# Fitting a nanobody to a polar helical surface

How do you grip a surface built largely from charges and amides? Our target, a DNA-binding helix-turn-helix protein from Holdemania, presents glutamates, glutamines and a lysine along a helix, with a few nonpolar side chains nearby. Water already suits those polar groups, so a binder must compensate for the water it displaces.

Here is the target: MDYNQILAKRIQELCELKQISLEMLSQKARISERTLTRIVNGLYKNPGMATIFRIAYALDMTMAEFLDFPEINDYEFSEPGWEDPEL

And here is our starting nanobody: QLQLVESGGGLVQAGGSLRLSCTASGRIQIMGWFRQGPGKEREFVASINWQVDKTYYADSVKGRFTISRDNAKNTLYLQMNSLKSEDTAVYYCAKSDEYMGADYYRSPRGFDVWGKGTRVTVSS

Predicted structure:
């Protein structure tokens, strides 16, 4: 399970729950529809913390509330490329 | 685009049951069933957001039809119970590999790959 896929699934779940369109979410988060579509489809590599905050805020959530799900909290950054090269 | 392979249509008595299946290849974000009766426009039946396992139904089929999936087989199902003559139609499987938002689940415009259809005839 890739990090961006975990985030994508969370955003889809919240959009389904709140019945918010991607057009509206894009407007509220001030993220282009193209970028947002890529994020929610898991095609946007490593969305930054500021981007995730804007999405959470647009969903009327704190960052803590948005991140409160097991898949992200249990994710293990152990794949090649996450390792600190100075170890 | 990838092909969709539908099966399970046929002739059935009113009150009976059928199960439709549709096998897809490639990425699935959303799949659904539409139908077109004689002389009518294609209408929404049921759909599922594959990633979050959320289902949607037309009011006319709620409680009688159940949409489900098998991730391992990339297969969508439609269990049709308590069939009525007005359920007679060609049933089309459809999919998209892209999430376009919650408002696209009941619309043909939310789907970009379509099957050839399987005929369901409900006799009295």
């Amino acid at each position: 399970m890739d990090y961006n896929q975990i985030l994508a699934k969370r955003i889809q779940e919240l959009c389904e729950l709140k019945q918010i369109s991607l057009e509206m979410l894009s407007q509220k988060a001030r993220i282009s529809e193209r970028t947002l579509t890529r994020i929610v489809n898991g095609l946007y590599k490593n969305p930054g913390m500021a981007t995730i905050f804007r999405i959470a805020y647009a969903l009327d959530m704190t960052m803590a509330e948005f991140l409160d799900f097991p898949e992200i909290n249990d994710y293990e950054f152990s794949e090649p490329g996450w390792e600190d090269p100075e170890l | 685009q990838l092909q969709l392979v539908e099966s399970g249509g046929g002739l059935v008595q009113a009150g009976g049951s059928l199960r439709l299946s549709c096998t897809a290849s490639g990425r699935i974000q959303i799949m659904g069933w539409f139908r077109q009766g004689p002389g009518k426009e294609r209408e929404f039946v049921a759909s599922i957001n594959w990633q979050v396992d959320k289902t949607y139904y037309a009011d006319s089929v709620k409680g009688r039809f159940t949409i489900s999936r098998d991730n391992a087989k990339n297969t969508l199902y439609l269990q049709m119970n308590s069939l009525k003559s007005e359920d007679t139609a060609v049933y089309y499987c459809a999919k998209s590999d892209e999430y376009m938002g919650a408002d696209y689940y009941r619309s043909p415009r939310g789907f970009d790959v379509w099957g050839k259809g399987t005929r369901v005839t409900v006799s009295s």

The structures are computed, and every effect on binding is a judgement drawn from a model's assessment of the interface, with nothing measured. Residues are numbered sequentially along each chain, without an antibody numbering scheme.

At the start, the binder's Gln29 and Asn49 hydrogen-bond to target Gln12, while its Tyr56, Tyr99 and Tyr105 hydrogen-bond to target Glu16. Binder Val52, Glu98 and Ala102 add packing around them. We compare each trial with the baseline, meaning the best design so far.

## Tyr99Leu

We begin with Tyr99Leu, which is predicted to be strongly deleterious. The tyrosine lies against target Gln12, Leu22 and Val40, and hydrogen-bonds to Glu16 through its side chain and Asn41 through its backbone. With leucine, the model cannot place the binder reliably, suggesting that the ring, its hydroxyl or both help anchor the complex.

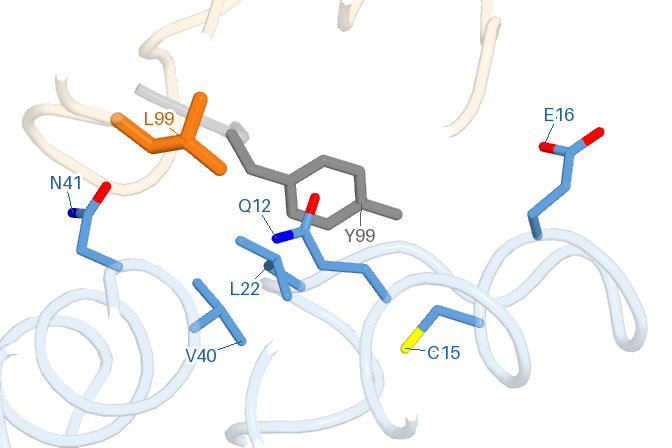
Tyr99Leu, with the old side chain in gray, the new one in orange, and target residues including Gln12, Glu16 and Val40 in blue. Here and below, any dashes link polar atoms that lie close in one sampled model; the text counts only contacts that most of the models share.

## Ala102Ser

Ala102Ser is predicted to be neutral. Alanine rests against target Glu16, whereas serine only grazes Cys15, Glu16, Gln19 and Ile20. The added hydroxyl finds no steady partner on the target, and we keep alanine.

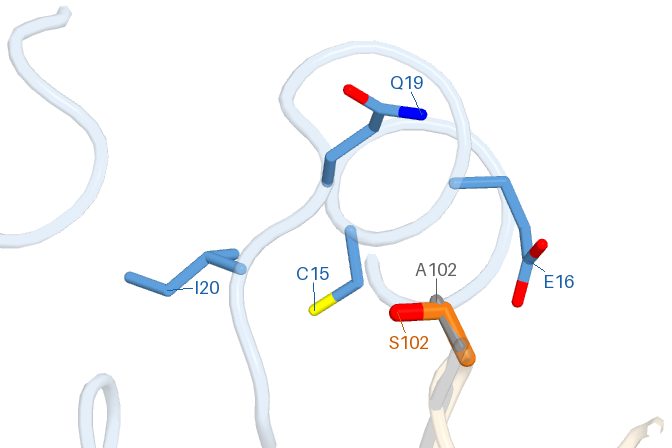
Ala102Ser beside target Cys15, Glu16, Gln19 and Ile20.

## Ala102Pro

Ala102Pro gives a better predicted binder and becomes the baseline. Packing shifts from target Glu16 to Cys15, Gln19 and Ile20, where the helix runs into a loop. Proline's ring may fit this corner well, and its restricted backbone may also steady the binder's loop.

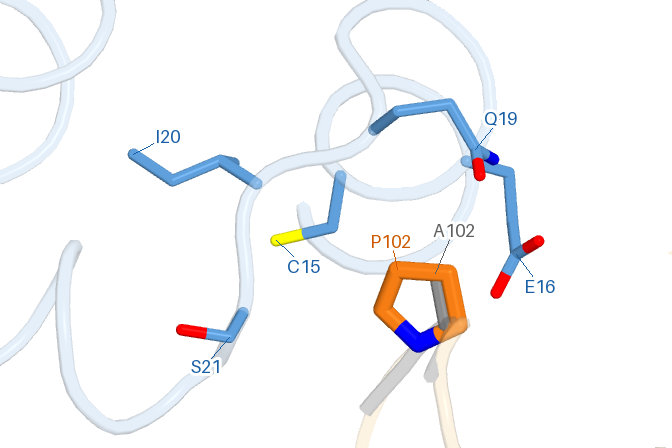
Ala102Pro with target Cys15, Glu16, Gln19, Ile20 and Ser21.

## Asp103Pro

One position along, Asp103Pro is predicted to be strongly deleterious. Aspartate sits near the like charge of target Glu23, so you might expect its removal to help. Yet no dependable binding arrangement emerges. Perhaps proline imposes a backbone shape that this position cannot accommodate.

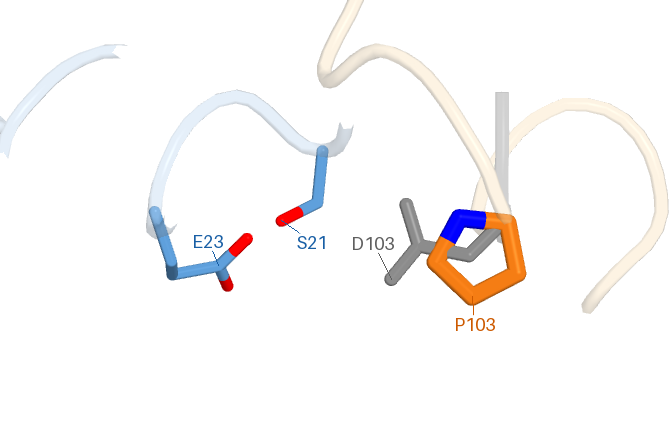
Asp103Pro near target Ser21 and Glu23.

## Pro102Asn

The Pro102Asn variant is a poorer predicted binder. Proline's packing against target Cys15, Gln19 and Ile20 gives way to glancing contacts, and binder Tyr99 loses packing against target Glu16. A polar amide seems to fit here less snugly than the compact ring.

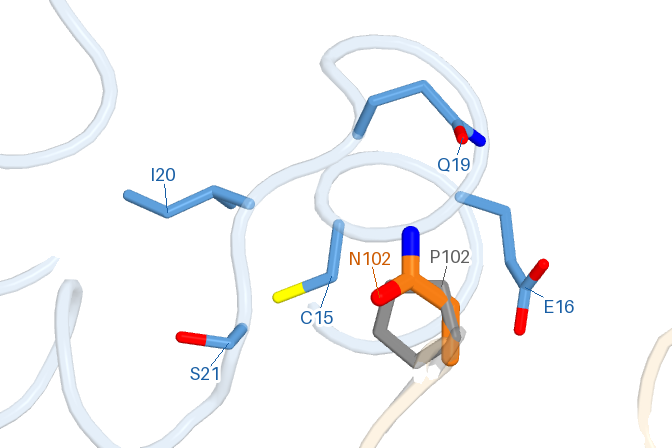
Pro102Asn alongside target Cys15, Gln19, Ile20 and Ser21.

## Tyr105Leu

Tyr105Leu is predicted to be strongly beneficial, and we carry it forward. Tyrosine both hydrogen-bonds to and presses against target Glu16, while leucine scarcely reaches it.

Now consider the neighbours. Binder Tyr56 and Pro102 gain packing against target Glu16, and Tyr56 gains a hydrogen bond to target Gln19, although binder Tyr99 loses its packing with target Leu22. One reading is that removing a bulky ring lets the surrounding residues settle more favorably.

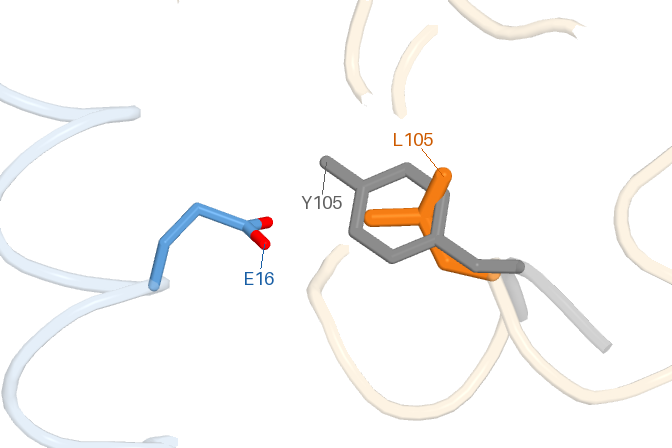
Tyr105Leu next to target Glu16.

## Asn49Asp

Asn49Asp yields a far poorer predicted binder. Asparagine hydrogen-bonds to target Gln12, but with aspartate the binder's placement becomes uncertain. The two side chains are nearly the same shape, so the likely trouble is a negative charge arriving near target Glu16.

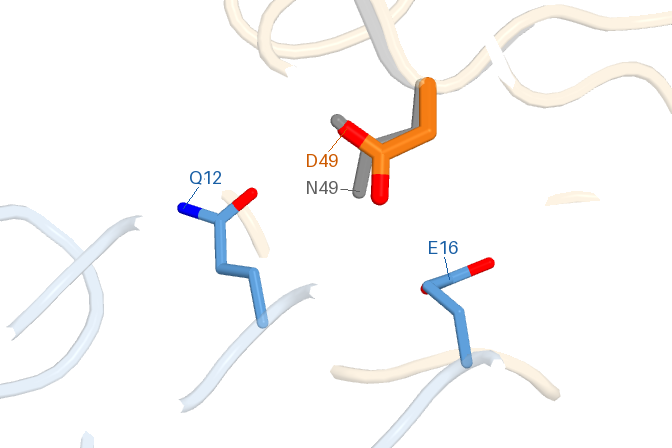
Asn49Asp, overlaid on the earlier design's pose, with target Gln12 and Glu16.

## Leu105Ile

Leu105Ile is predicted to be deleterious. Both isomers merely brush target Glu16, so their own contacts do not explain the difference. Elsewhere, binder Tyr56 loses its hydrogen bond to target Gln19, and binder Tyr99 its packing with target Val40. Branching closer to the backbone may nudge these neighbours.

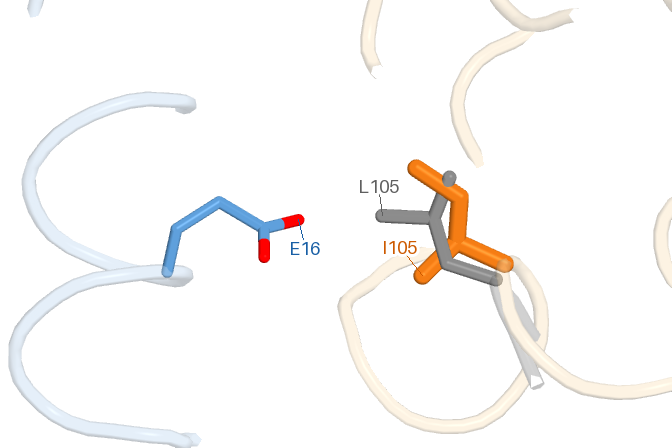
Leu105Ile beside target Glu16.

## Pro102Lys

With Pro102Lys, we get a much poorer predicted binder. Lysine keeps the packing against target Gln19 and Ile20 but gives up Cys15 and Glu16. Binder Asn49 gains contact with target Glu16, while binder Tyr56 loses its bond to Gln19. Even beside a glutamate, a flexible positive side chain apparently cannot stand in for proline.

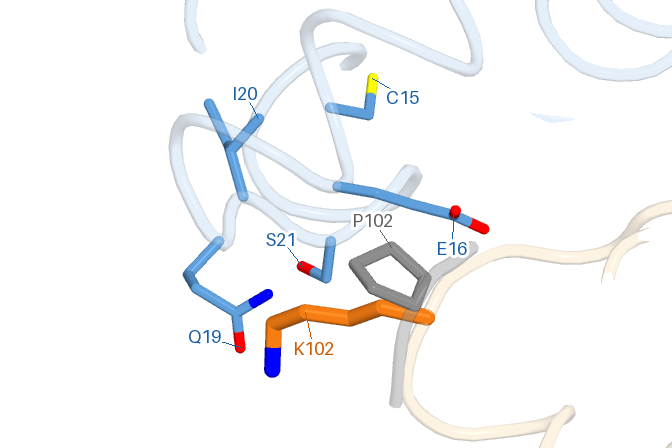
Pro102Lys with target Cys15, Glu16, Gln19 and Ile20.

## Tyr56Leu

The replacement Tyr56Leu is predicted to be deleterious. Tyrosine lies against target Glu16 and hydrogen-bonds to both Glu16 and Gln19, whereas leucine makes no lasting target contact. Binder Tyr99 also slips off target Val40. Leucine presumably lacks the reach and the polar tip that this position uses.

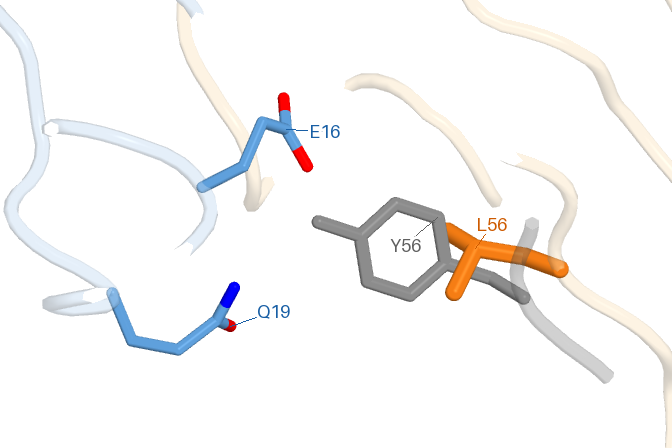
Tyr56Leu near target Glu16 and Gln19.

## Tyr99Leu on the current baseline

Tried with Pro102 and Leu105 in the binder, Tyr99Leu is again predicted to be strongly deleterious. Here the tyrosine packs against target Gln12, Glu16 and Val40, with its hydrogen bonds intact. Leucine once more leaves no trustworthy model of the complex, so the improvements elsewhere have not made this residue dispensable.

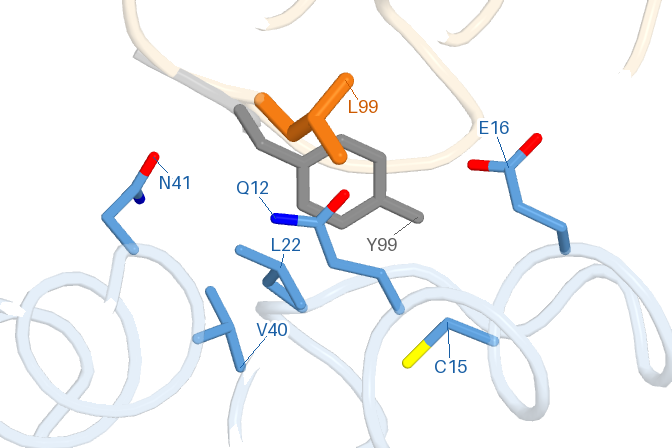
Tyr99Leu, overlaid on the earlier design's pose, with target Gln12, Glu16, Val40 and Asn41.

## Tyr99Phe

Tyr99Phe is a poorer predicted binder, though the drop is smaller than with leucine. Phenylalanine retains packing against target Gln12 and Glu16 and the backbone bond to Asn41, but loses the Glu16 hydrogen bond and the Val40 contact. Binder Tyr56 also loses its bond to target Gln19, while binder Asn49 and Leu105 gain packing against Glu16.

Taken together, the replacements at this position suggest that the ring holds the binder in place and the hydroxyl adds to the fit.

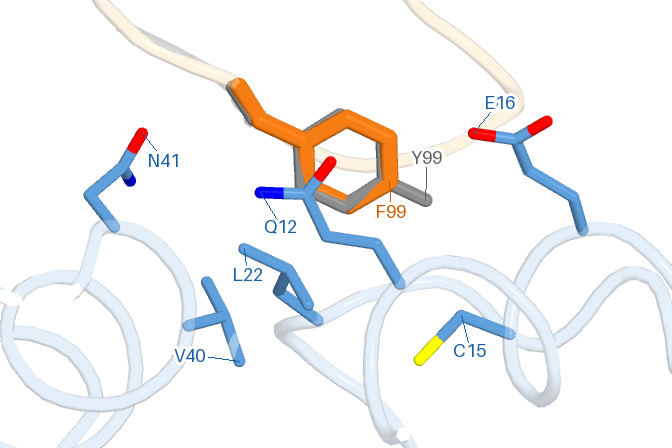
Tyr99Phe among target Gln12, Glu16, Val40 and Asn41.

## Pro102Glu

Pro102Glu is predicted to be strongly deleterious. Of proline's packing partners on the target, only Glu16 remains. Binder Asn49, Tyr99 and Leu105 pick up packing, but Tyr56 loses its bond to target Gln19. Charge repulsion may contribute, although lysine's similar result points to the missing proline as the shared problem.

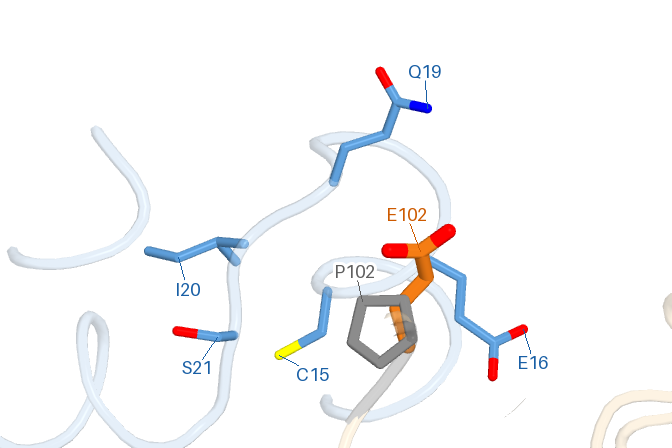
Pro102Glu beside target Cys15, Glu16, Gln19 and Ile20.

## Pro102Ser

Pro102Ser produces a far poorer predicted binder. Serine rests against target Glu16 but gives up Cys15, Gln19 and Ile20, and a new contact between binder Val52 and target Gln12 does not compensate. Recall that serine was neutral against alanine: an outcome depends on the baseline you compare it with.

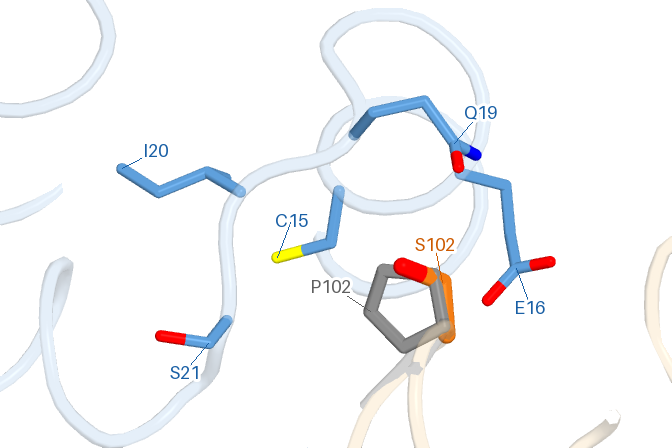
Pro102Ser near target Cys15, Glu16, Gln19 and Ile20.

## Val52Leu

Val52Leu is predicted to be neutral, so valine stays. Leucine keeps the contacts with target Lys9 and Glu13 and adds Gln12. Binder Asn49 and Leu105 gain packing against target Glu16, while binder Tyr56 loses its bond to Gln19. These changes may cancel out, and losing that bond evidently does not always mean a poorer result.

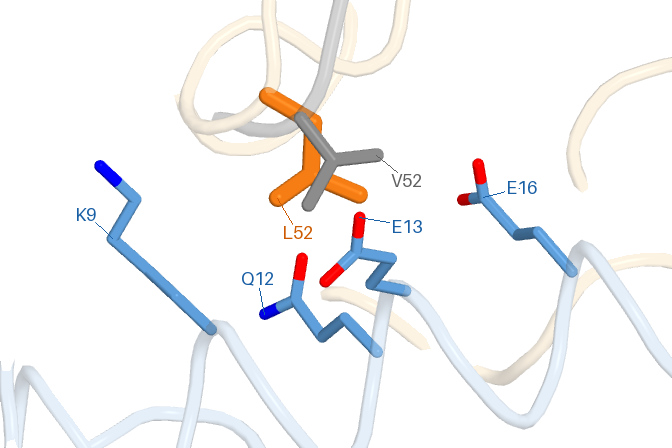
Val52Leu with target Lys9, Gln12, Glu13 and Glu16.

## Asp97Glu

The replacement Asp97Glu is also predicted to be neutral, and we keep aspartate. Either acid only skims target Asn41. With the charge preserved and so little contact, the extra methylene probably has little to act on.

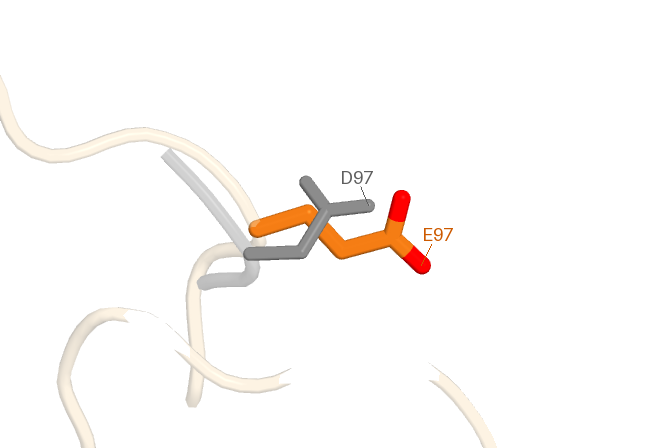
Asp97Glu, with no target residue close enough to be drawn.

## Asn49Val

Asn49Val is predicted to be beneficial and joins the baseline. It trades a hydrogen bond to target Gln12 for packing against Glu16. Binder Val52 gains contact with target Gln12, while binder Pro102 loses its packing with Glu16. A small nonpolar group may be cheaper to bury here than an amide, and much cheaper than aspartate's charge.

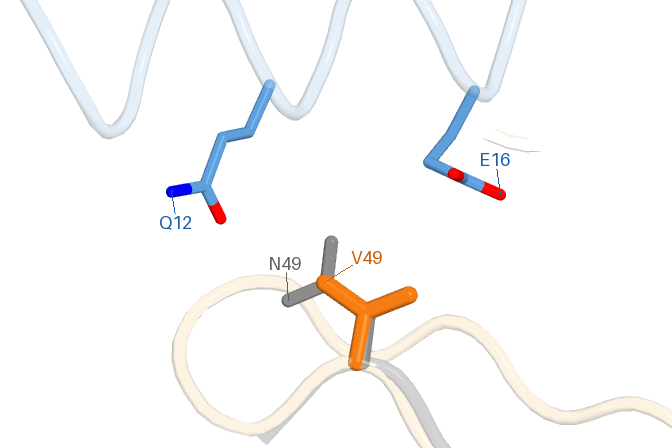
Asn49Val beside target Gln12 and Glu16.

## Ala102Pro, Tyr105Leu and Asn49Val together

The best design overall carries these three replacements. It is a far better predicted binder than the start, and its interface is modelled with confidence.

Here is its sequence: QLQLVESGGGLVQAGGSLRLSCTASGRIQIMGWFRQGPGKEREFVASIVWQVDKTYYADSVKGRFTISRDNAKNTLYLQMNSLKSEDTAVYYCAKSDEYMGPDYLRSPRGFDVWGKGTRVTVSS

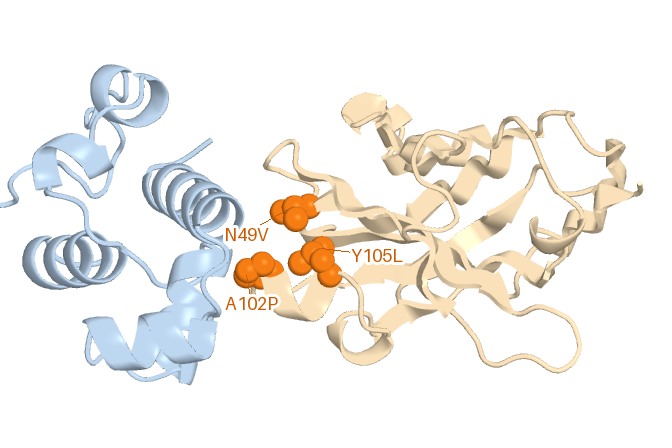
The whole complex, with the target in pale blue, the binder in pale orange, and the side chains from Asn49Val, Ala102Pro and Tyr105Leu as orange spheres.

So what does this target want? The predictions favor surrounding its Glu16 with both hydrogen bonds and packing. Tyrosines at binder positions 56 and 99 supply both, and also reach target Gln19 and Val40, respectively. Proline is preferred at binder position 102, against target Cys15, Gln19 and Ile20, along with a small nonpolar valine at 49 and leucine at 105. Around this core, binder Gln29 hydrogen-bonds to target Gln12, and binder Val52, Lys54 and Glu98 add packing. Positions 52 and 97 tolerate the conservative replacements tried.

In the binder, the predictions argue against giving up Tyr56, Tyr99 or Pro102, and against a negative charge at 49, proline at 103, or tyrosine or isoleucine at 105. Polar as this surface is, they twice favor exchanging a hydrogen-bonding side chain for a nonpolar one, so judge each hydrogen bond together with the fit of its neighbours.